# Minibinder variants against a bacterial DUF3795 protein

The target was a bacterial DUF3795 domain-containing protein.

Target sequence: MTKMLSMCGLDCAACPAFIAHQTNDEALREKTAAEWSQQFHVEFKPADINCVGCLTVQGAHIGHCSECEIRKCGLPRKVNNCALCSDYPCQTISNFLANVPPAQANLDGVRRARQN

Starting binder: QSIAELEREAMRTEDFEEISRRLSARYKRLDSLHDSARARRLRRESIHLMFAFQVIKATAETERAAQ

Here is the predicted structure of the unmutated complex.
Amino acid sequence: MTKMLSMCGLDCAACPAFIAHQTNDEALREKTAAEWSQQFHVEFKPADINCVGCLTVQGAHIGHCSECEIRKCGLPRKVNNCALCSDYPCQTISNFLANVPPAQANLDGVRRARQN
Amino acid sequence: QSIAELEREAMRTEDFEEISRRLSARYKRLDSLHDSARARRLRRESIHLMFAFQVIKATAETERAAQ
Repeated sequence: MTKMLSMCGLDCAACPAFIAHQTNDEALREKTAAEWSQQFHVEFKPADINCVGCLTVQGAHIGHCSECEIRKCGLPRKVNNCALCSDYPCQTISNFLANVPPAQANLDGVRRARQN
Repeated sequence: QSIAELEREAMRTEDFEEISRRLSARYKRLDSLHDSARARRLRRESIHLMFAFQVIKATAETERAAQ
């Protein structure tokens, strides 16, 4: 299964908000809203559990997408992820990736493949 | 060992209860800051990490179920 990388290197295809939206799975929305409410200490409702993916401009997104500095930087630059940006690795993406090894690994793989 | 290094290690070992506990504690500390541009940025970054955790956890659960 091909990964669907976000701007920051996370796999949107695995995200429950993306899956629930794509499949219109209300049970998954309910489960996810409860789990995220606990983790984030704020209320999520099932109606909040929708996302068309980080790189898709039109459509539903989780609230983080509208505030994410990495997404807001990359979309106008028309890159599919930070590994494809001429400034990679900038300080902004480096700060995030230092704390998220799986995303770092994904973007490193994109860089290696592009440089061949 | 810094708090960030402990979080990265928990992510590598997929200790999801430890990751959850550490990220919640991080956000609570940041939520207590006086409102400022810096405080708002740090909270957004913490929320990004919590979202990253949810995606990583979901990925690992899918891979485990496929075994």

All structures and binding outcomes were computed, and only experiments could confirm them.

## Design 1: p.Arg8Ala, p.Ile47Val, p.Phe53Ile

In the starting binder, Arg8 (helix 1) touched target Asn99 and hydrogen-bonded to the Ala98 backbone. Binder Ile47 and Phe53 (helix 3) met target Phe40 and Gln39, respectively. The triple mutant ranked lower, leaving the start as the running best. Val47 met target His64 instead, while Ala8 and Ile53 made no lasting contact. Any of these changes could have been responsible.

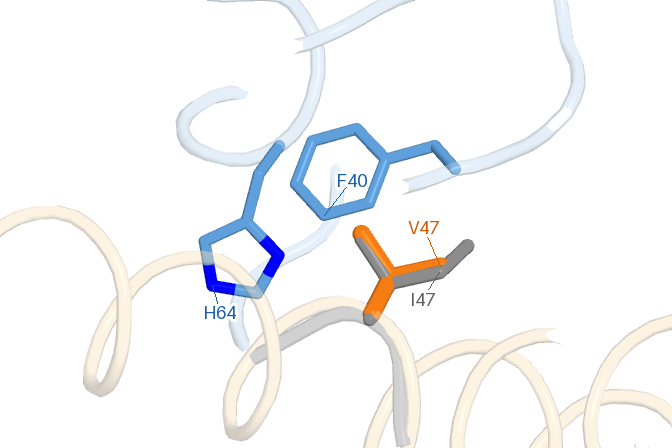
p.Ile47Val near target Phe40 and His64, with the old side chain gray, the new one orange and target residues blue. Throughout, dashed lines are the polar contacts of just the one model drawn; some don't hold up in repeat predictions, and the text doesn't count them.

## Design 2: p.His48Trp

Binder His48 (helix 3) sat against target Cys8, His64 and Phe96. Tryptophan was predicted to bind worse and was dropped. It exchanged target Cys8 for Glu69, suggesting that the larger ring could not settle in the same place.

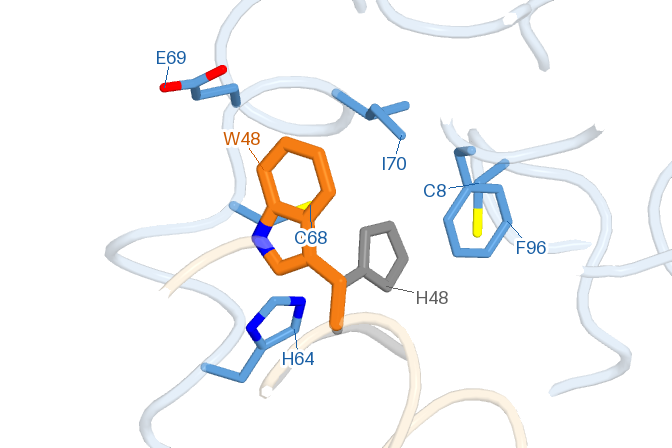
p.His48Trp among target Cys8, His64, Glu69 and Phe96.

## Design 3: p.Phe51Ser, p.Gln54Thr, p.Ile56Ser

On binder helix 3, Phe51 contacted target Trp36 and Ile62, Gln54 hydrogen-bonded to target Trp36 and Gln39, and Ile56 met target Pro102. The calculation strongly disfavored the combination, and the binder could not be placed reliably. Losing two hydrophobic side chains was a plausible cause, though neither was tested alone.

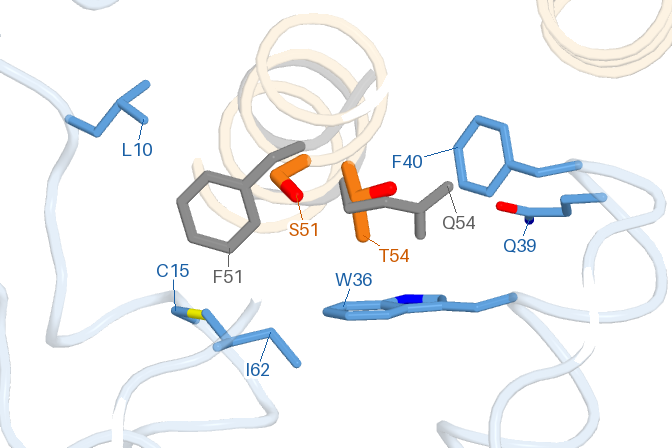
p.Gln54Thr and p.Phe51Ser with target Trp36, Gln39, Phe40 and Ile62.

## Design 4: p.Gln54His

Binder Gln54, hydrogen-bonded to target Trp36 and Gln39, was next changed alone. The design ranked about the same, so glutamine stayed. His54 lacked both bonds but lay against target Trp36 and Phe40, where ring contacts may have compensated.

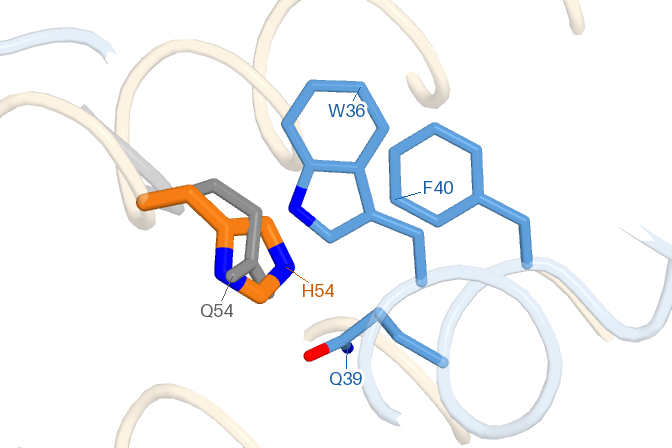
p.Gln54His beside target Trp36, Gln39 and Phe40.

## Design 5: p.Ala4Met

Binder Ala4 (helix 1) grazed target Asn99. Predicted binding hardly changed with methionine, which was not kept. Met4 found no consistent partner, so its extra length apparently went unused.

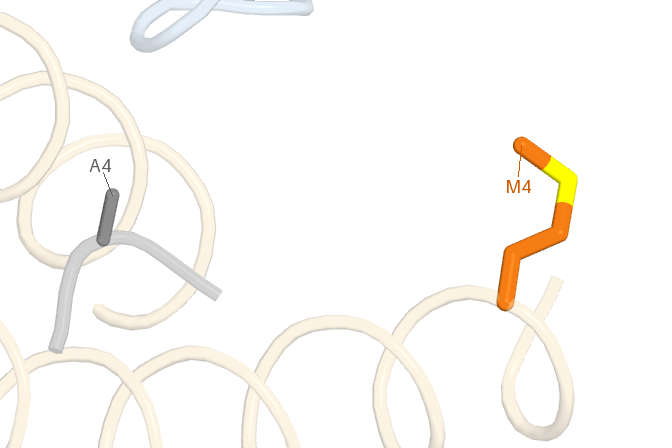
p.Ala4Met, with the old binder overlaid on the new pose and no target residue close enough to draw.

## Design 6: p.Glu7Met

Binder Glu7 (helix 1) had no stable contact with the target. The mutant ranked higher and became the running best. Met7 brushed target Asn99 and Val100, and binder Met11 gained contacts with target Pro101 and Pro102. Replacing a charge with a hydrophobic group probably helped helix 1 settle against this largely nonpolar patch.

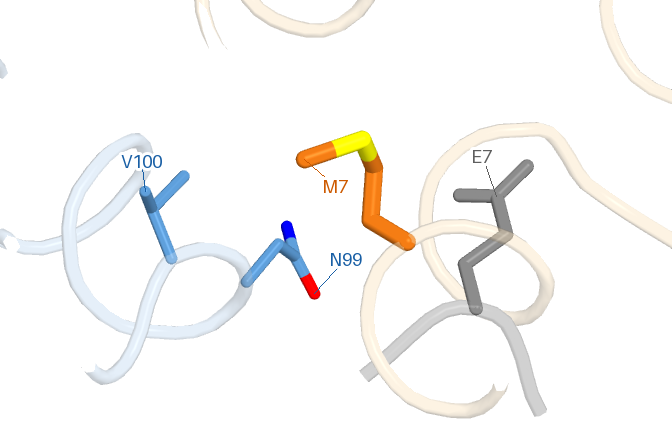
p.Glu7Met near target Asn99 and Val100.

## Design 7: p.Tyr27Arg

Binder Tyr27 (helix 2) rested on target Phe40. Arginine ranked level with the running best and was not adopted. It preserved that contact and hydrogen-bonded to the Phe40 backbone, a gain perhaps offset by hydrogen bonds lost at binder Ser20 and Ser24.

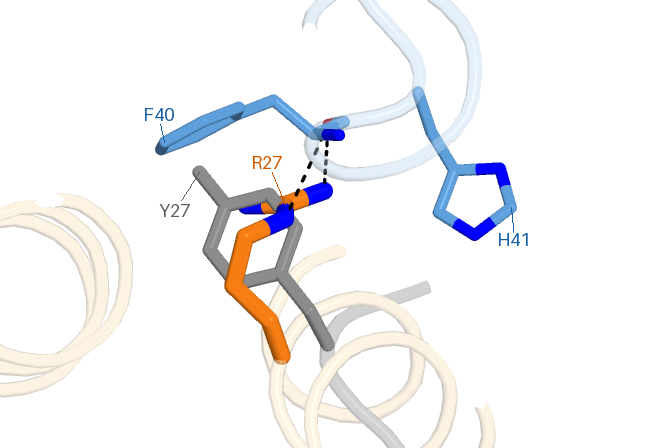
p.Tyr27Arg beside target Phe40 and His41.

## Design 8: p.Met7Gln

Binder Met7 lightly contacted target Asn99 and Val100. The calculation disfavored glutamine, so methionine stayed. Gln7 grazed only Asn99, and binder Met11 lost target Pro102. Since glutamine is similar in size but polar, this suggested that position 7 needed hydrophobicity as well as neutrality.

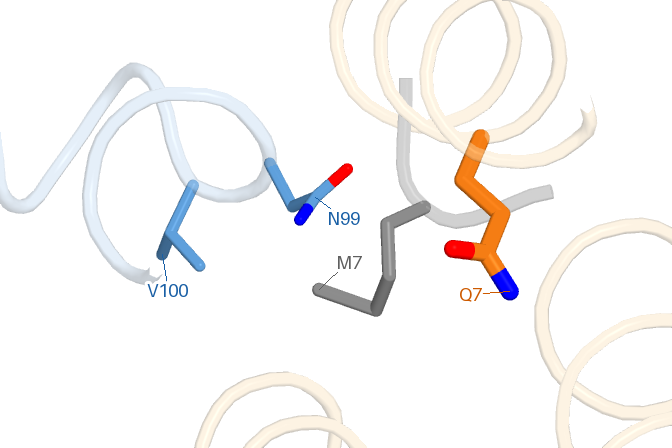
p.Met7Gln near target Asn99 and Val100.

## Design 9: p.Leu49Ser

Binder Leu49 (helix 3) leaned on target Phe96. With serine, the design was predicted to bind better and became the running best. Ser49 only skimmed target Asn99, but binder Ile3 and Met7 now pressed against that residue. The smaller side chain may have made room for helix 1.

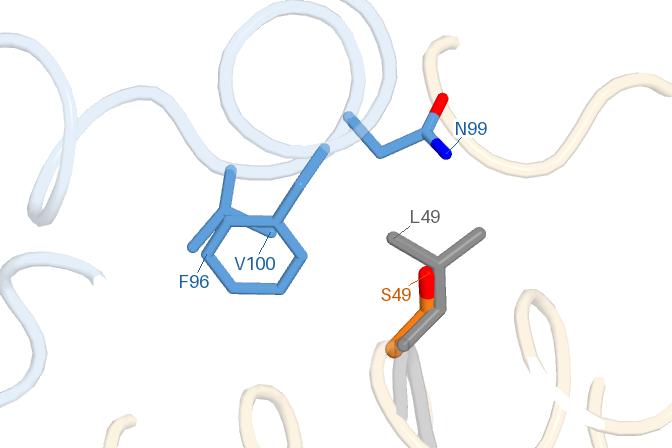
p.Leu49Ser with target Phe96, Asn99 and Val100.

## Design 10: p.Ile47Arg, p.Thr59Glu, p.Thr62Arg

On binder helix 3, Ile47 now only grazed target Phe40 and His64, Thr59 brushed target Ala14, and Thr62 had no regular partner. The calculation favored the combination, and all three mutations were carried forward.

Arg47 contacted target Phe40 and formed a salt bridge with target Glu67. Glu59 met target Ala14, though near the like-charged target Asp11. Arg62 lay against target Ala14 and Ile19 and hydrogen-bonded to the Ala14 backbone. The longer side chains probably extended the interface, but their contributions were not separated here.

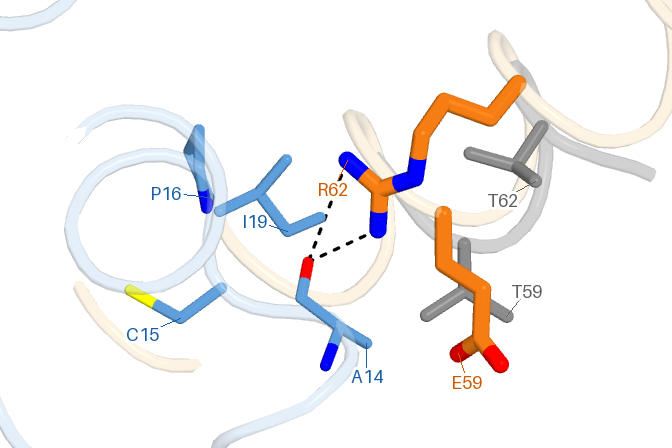
p.Thr62Arg and p.Thr59Glu near target Ala14, Cys15, Pro16 and Ile19.

## Design 11: p.Ile3Gln, p.Glu45Met, p.Arg62Asp

Binder Ile3 (helix 1) contacted target Asn99, Glu45 (helix 3) skimmed target Asn95, and Arg62 engaged target Ala14 and Ile19. This design ranked far lower and was discarded. Gln3 lost its contact, Met45 still skimmed Asn95, and Asp62 only brushed Ile19. Aspartate cannot donate arginine's hydrogen bond, which may have mattered, as may the loss at position 3.

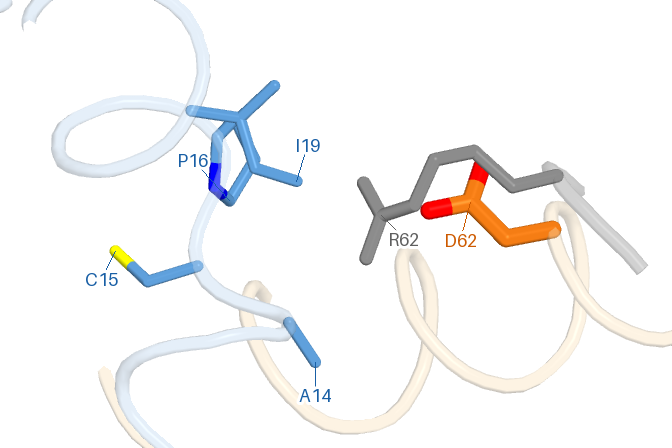
p.Arg62Asp near target Ala14, Cys15, Pro16 and Ile19.

## Design 12: p.Lys57Tyr

Binder Lys57 (helix 3) formed a salt bridge with target Glu35 but also lay near target Lys31. The ranking was essentially unchanged, and lysine stayed. Tyr57 made no lasting contact, so removing an attraction and a repulsion together may have evened out.

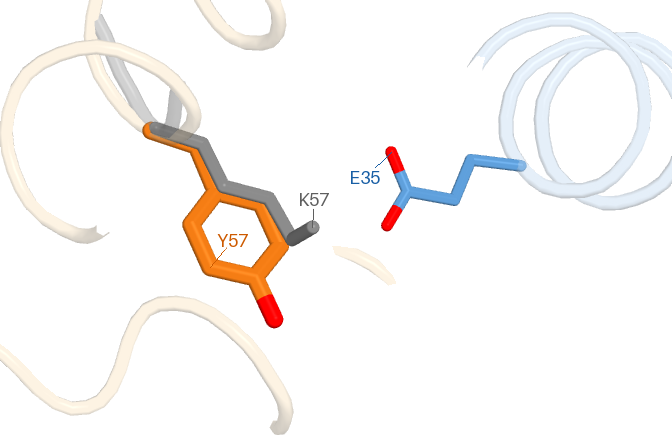
p.Lys57Tyr with target Glu35.

## Design 13: p.Phe53Leu

Binder Phe53 by now made only glancing contact with target Gln39. Leucine was predicted to bind about equally and was not retained. It had no stable partner, suggesting that this position contributed little.

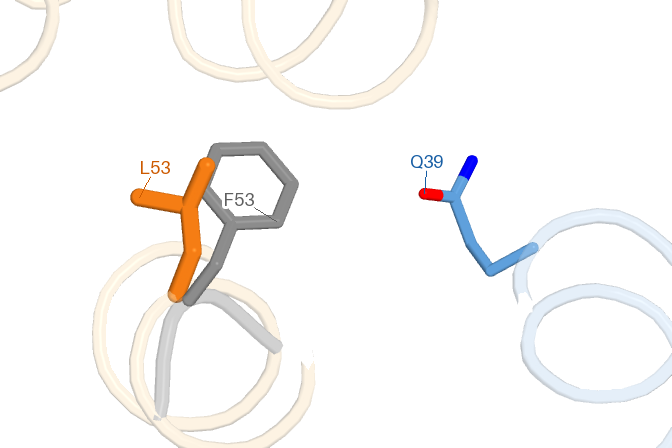
p.Phe53Leu with target Gln39.

## Design 14: p.Ser24Leu, p.Met50His, p.Glu61Tyr

Binder Ser24 (helix 2) hydrogen-bonded to target His41 and the backbones of target Gln38 and Gln39. On binder helix 3, Met50 contacted target Gln39 and Phe40, while Glu61 paired with target Lys31 near Glu35. The mutant was predicted to bind far worse and was dropped. Leu24 kept only a contact with Gln39, His50 kept only Phe40, and Tyr61 disengaged. Losing serine's hydrogen bonds plausibly contributed, although no mutation was isolated.

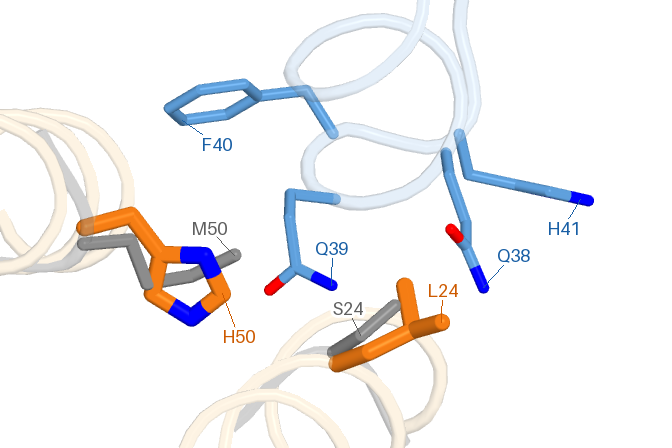
p.Ser24Leu and p.Met50His beside target Gln38, Gln39, Phe40 and His41.

## Design 15: p.Ser49Tyr

Binder Ser49 now hydrogen-bonded to target Asn99. Tyrosine ranked lower, so serine stayed. Tyr49 also bonded to Asn99, added a bond to the target's Asn95 backbone, and contacted target Phe96 and Val100. These richer contacts did not explain the result. However, binder Ile3 lost Asn99, hinting that tyrosine, like leucine, crowded helix 1.

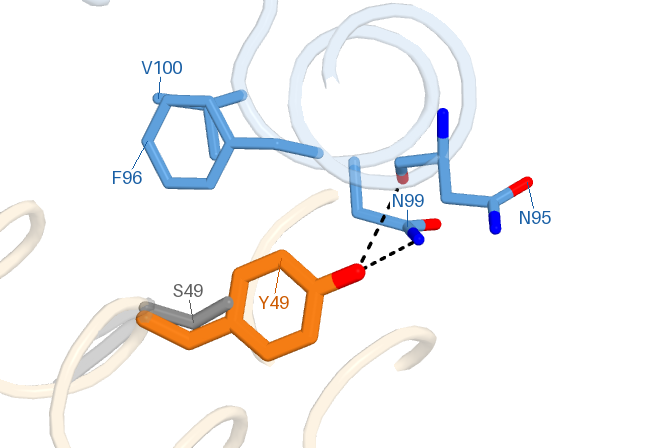
p.Ser49Tyr among target Asn95, Phe96, Asn99 and Val100.

## Design 16: p.Arg47Glu

Binder Arg47 touched target Phe40 and paired with target Glu67. The charge reversal was neither favored nor disfavored, and arginine remained. Glu47 merely grazed Phe40, so the salt bridge appeared dispensable. The gain in design 10 therefore more likely came from binder position 59, 62 or both.

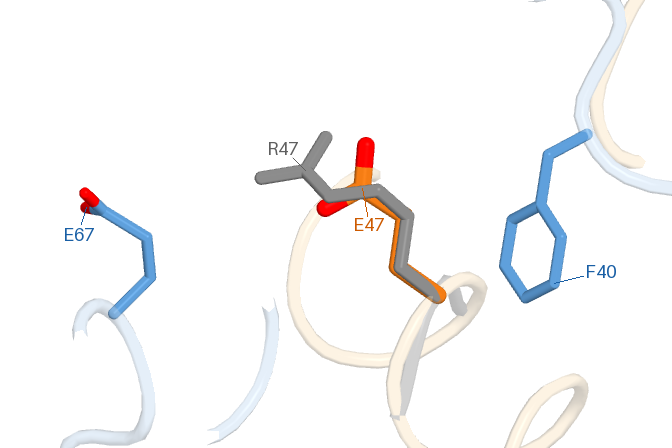
p.Arg47Glu with target Phe40 and Glu67.

## Design 17: p.Ala4Asn, p.Ala52Phe, p.Gln54Met

Binder Ala4 made a backbone hydrogen bond to target Asn99, and Ala52 (helix 3) sat against target Leu10, Phe96 and Val100. Binder Gln54 touched target Trp36 and hydrogen-bonded to target Gln39. The combination ranked far below the running best.

The binder shifted, with Asn4 only brushing Asn99 and Phe52 retaining only Leu10. Met54 contacted target Trp36, Gln39 and Phe40 without a hydrogen bond. Bulk at position 52 was a possible cause, which this design alone could not establish.

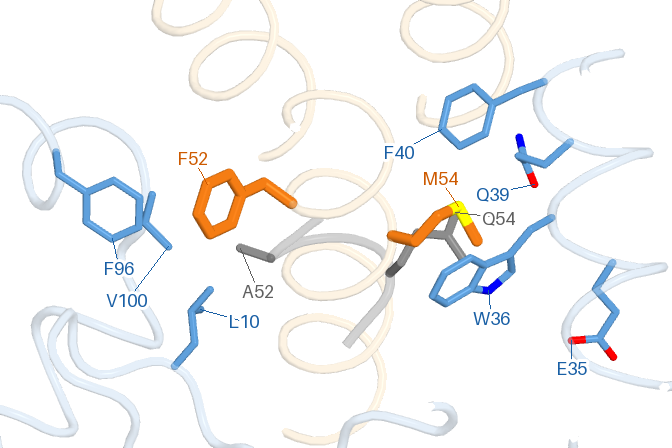
p.Gln54Met and p.Ala52Phe with target Leu10, Trp36, Gln39, Phe40, Phe96 and Val100.

## Design 18: p.Ala52Phe

Binder Ala52, lying among target Leu10, Phe96 and Val100, was then mutated alone. Phenylalanine was strongly disfavored by the calculation and was not kept. It retained Leu10 and Phe96 but lost Val100, while binder Ile3, Met11 and Ser24 also lost contacts. This mutation was thus enough for a large penalty, probably because the ring did not fit a space suited to a methyl group.

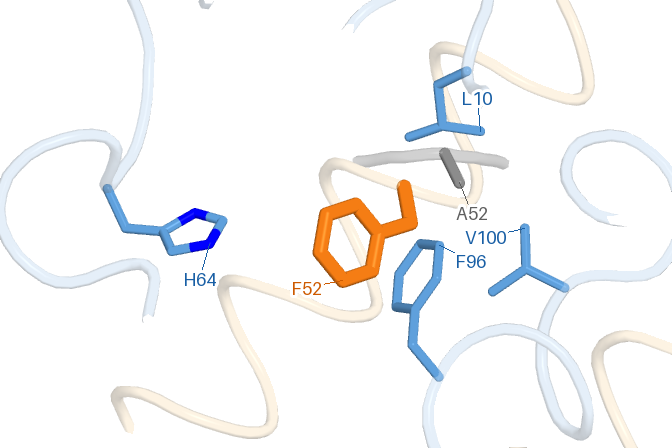
p.Ala52Phe among target Leu10, His64, Phe96 and Val100.

## The final design and the target's preferences

Design 10 was the overall best and ranked far higher than the start. It carried p.Glu7Met, p.Ile47Arg, p.Leu49Ser, p.Thr59Glu and p.Thr62Arg, and its interface was predicted with confidence.

Final binder: QSIAELMREAMRTEDFEEISRRLSARYKRLDSLHDSARARRLRRESRHSMFAFQVIKAEAERERAAQ

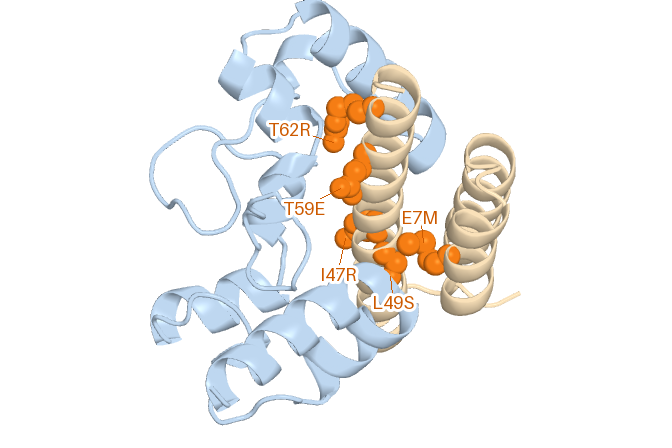
The whole final complex, with the target pale blue, the binder pale orange and side chains differing from the start as orange spheres.

The predictions favored an interface centered on binder helix 3. Single mutations supported a small alanine at 52 against target Leu10, Phe96 and Val100, serine at 49 beside target Asn99, and histidine over tryptophan at 48. On helix 1, they supported hydrophobic methionine at 7.

Combined mutations gave less direct support to hydrophobic side chains at binder positions 3, 50, 51 and 56, with Phe51 against target Trp36 and Ile62. They likewise pointed to hydrogen-bond donors facing the target backbone: binder Ser24 at target Gln38 and Gln39, and binder Arg62 at target Ala14. Binder positions 4, 27, 47, 53, 54 and 57 each tolerated the substitution tested alone.

The changes to avoid, by these predictions, were extra bulk at binder positions 48, 49 and especially 52, and glutamate or glutamine at 7.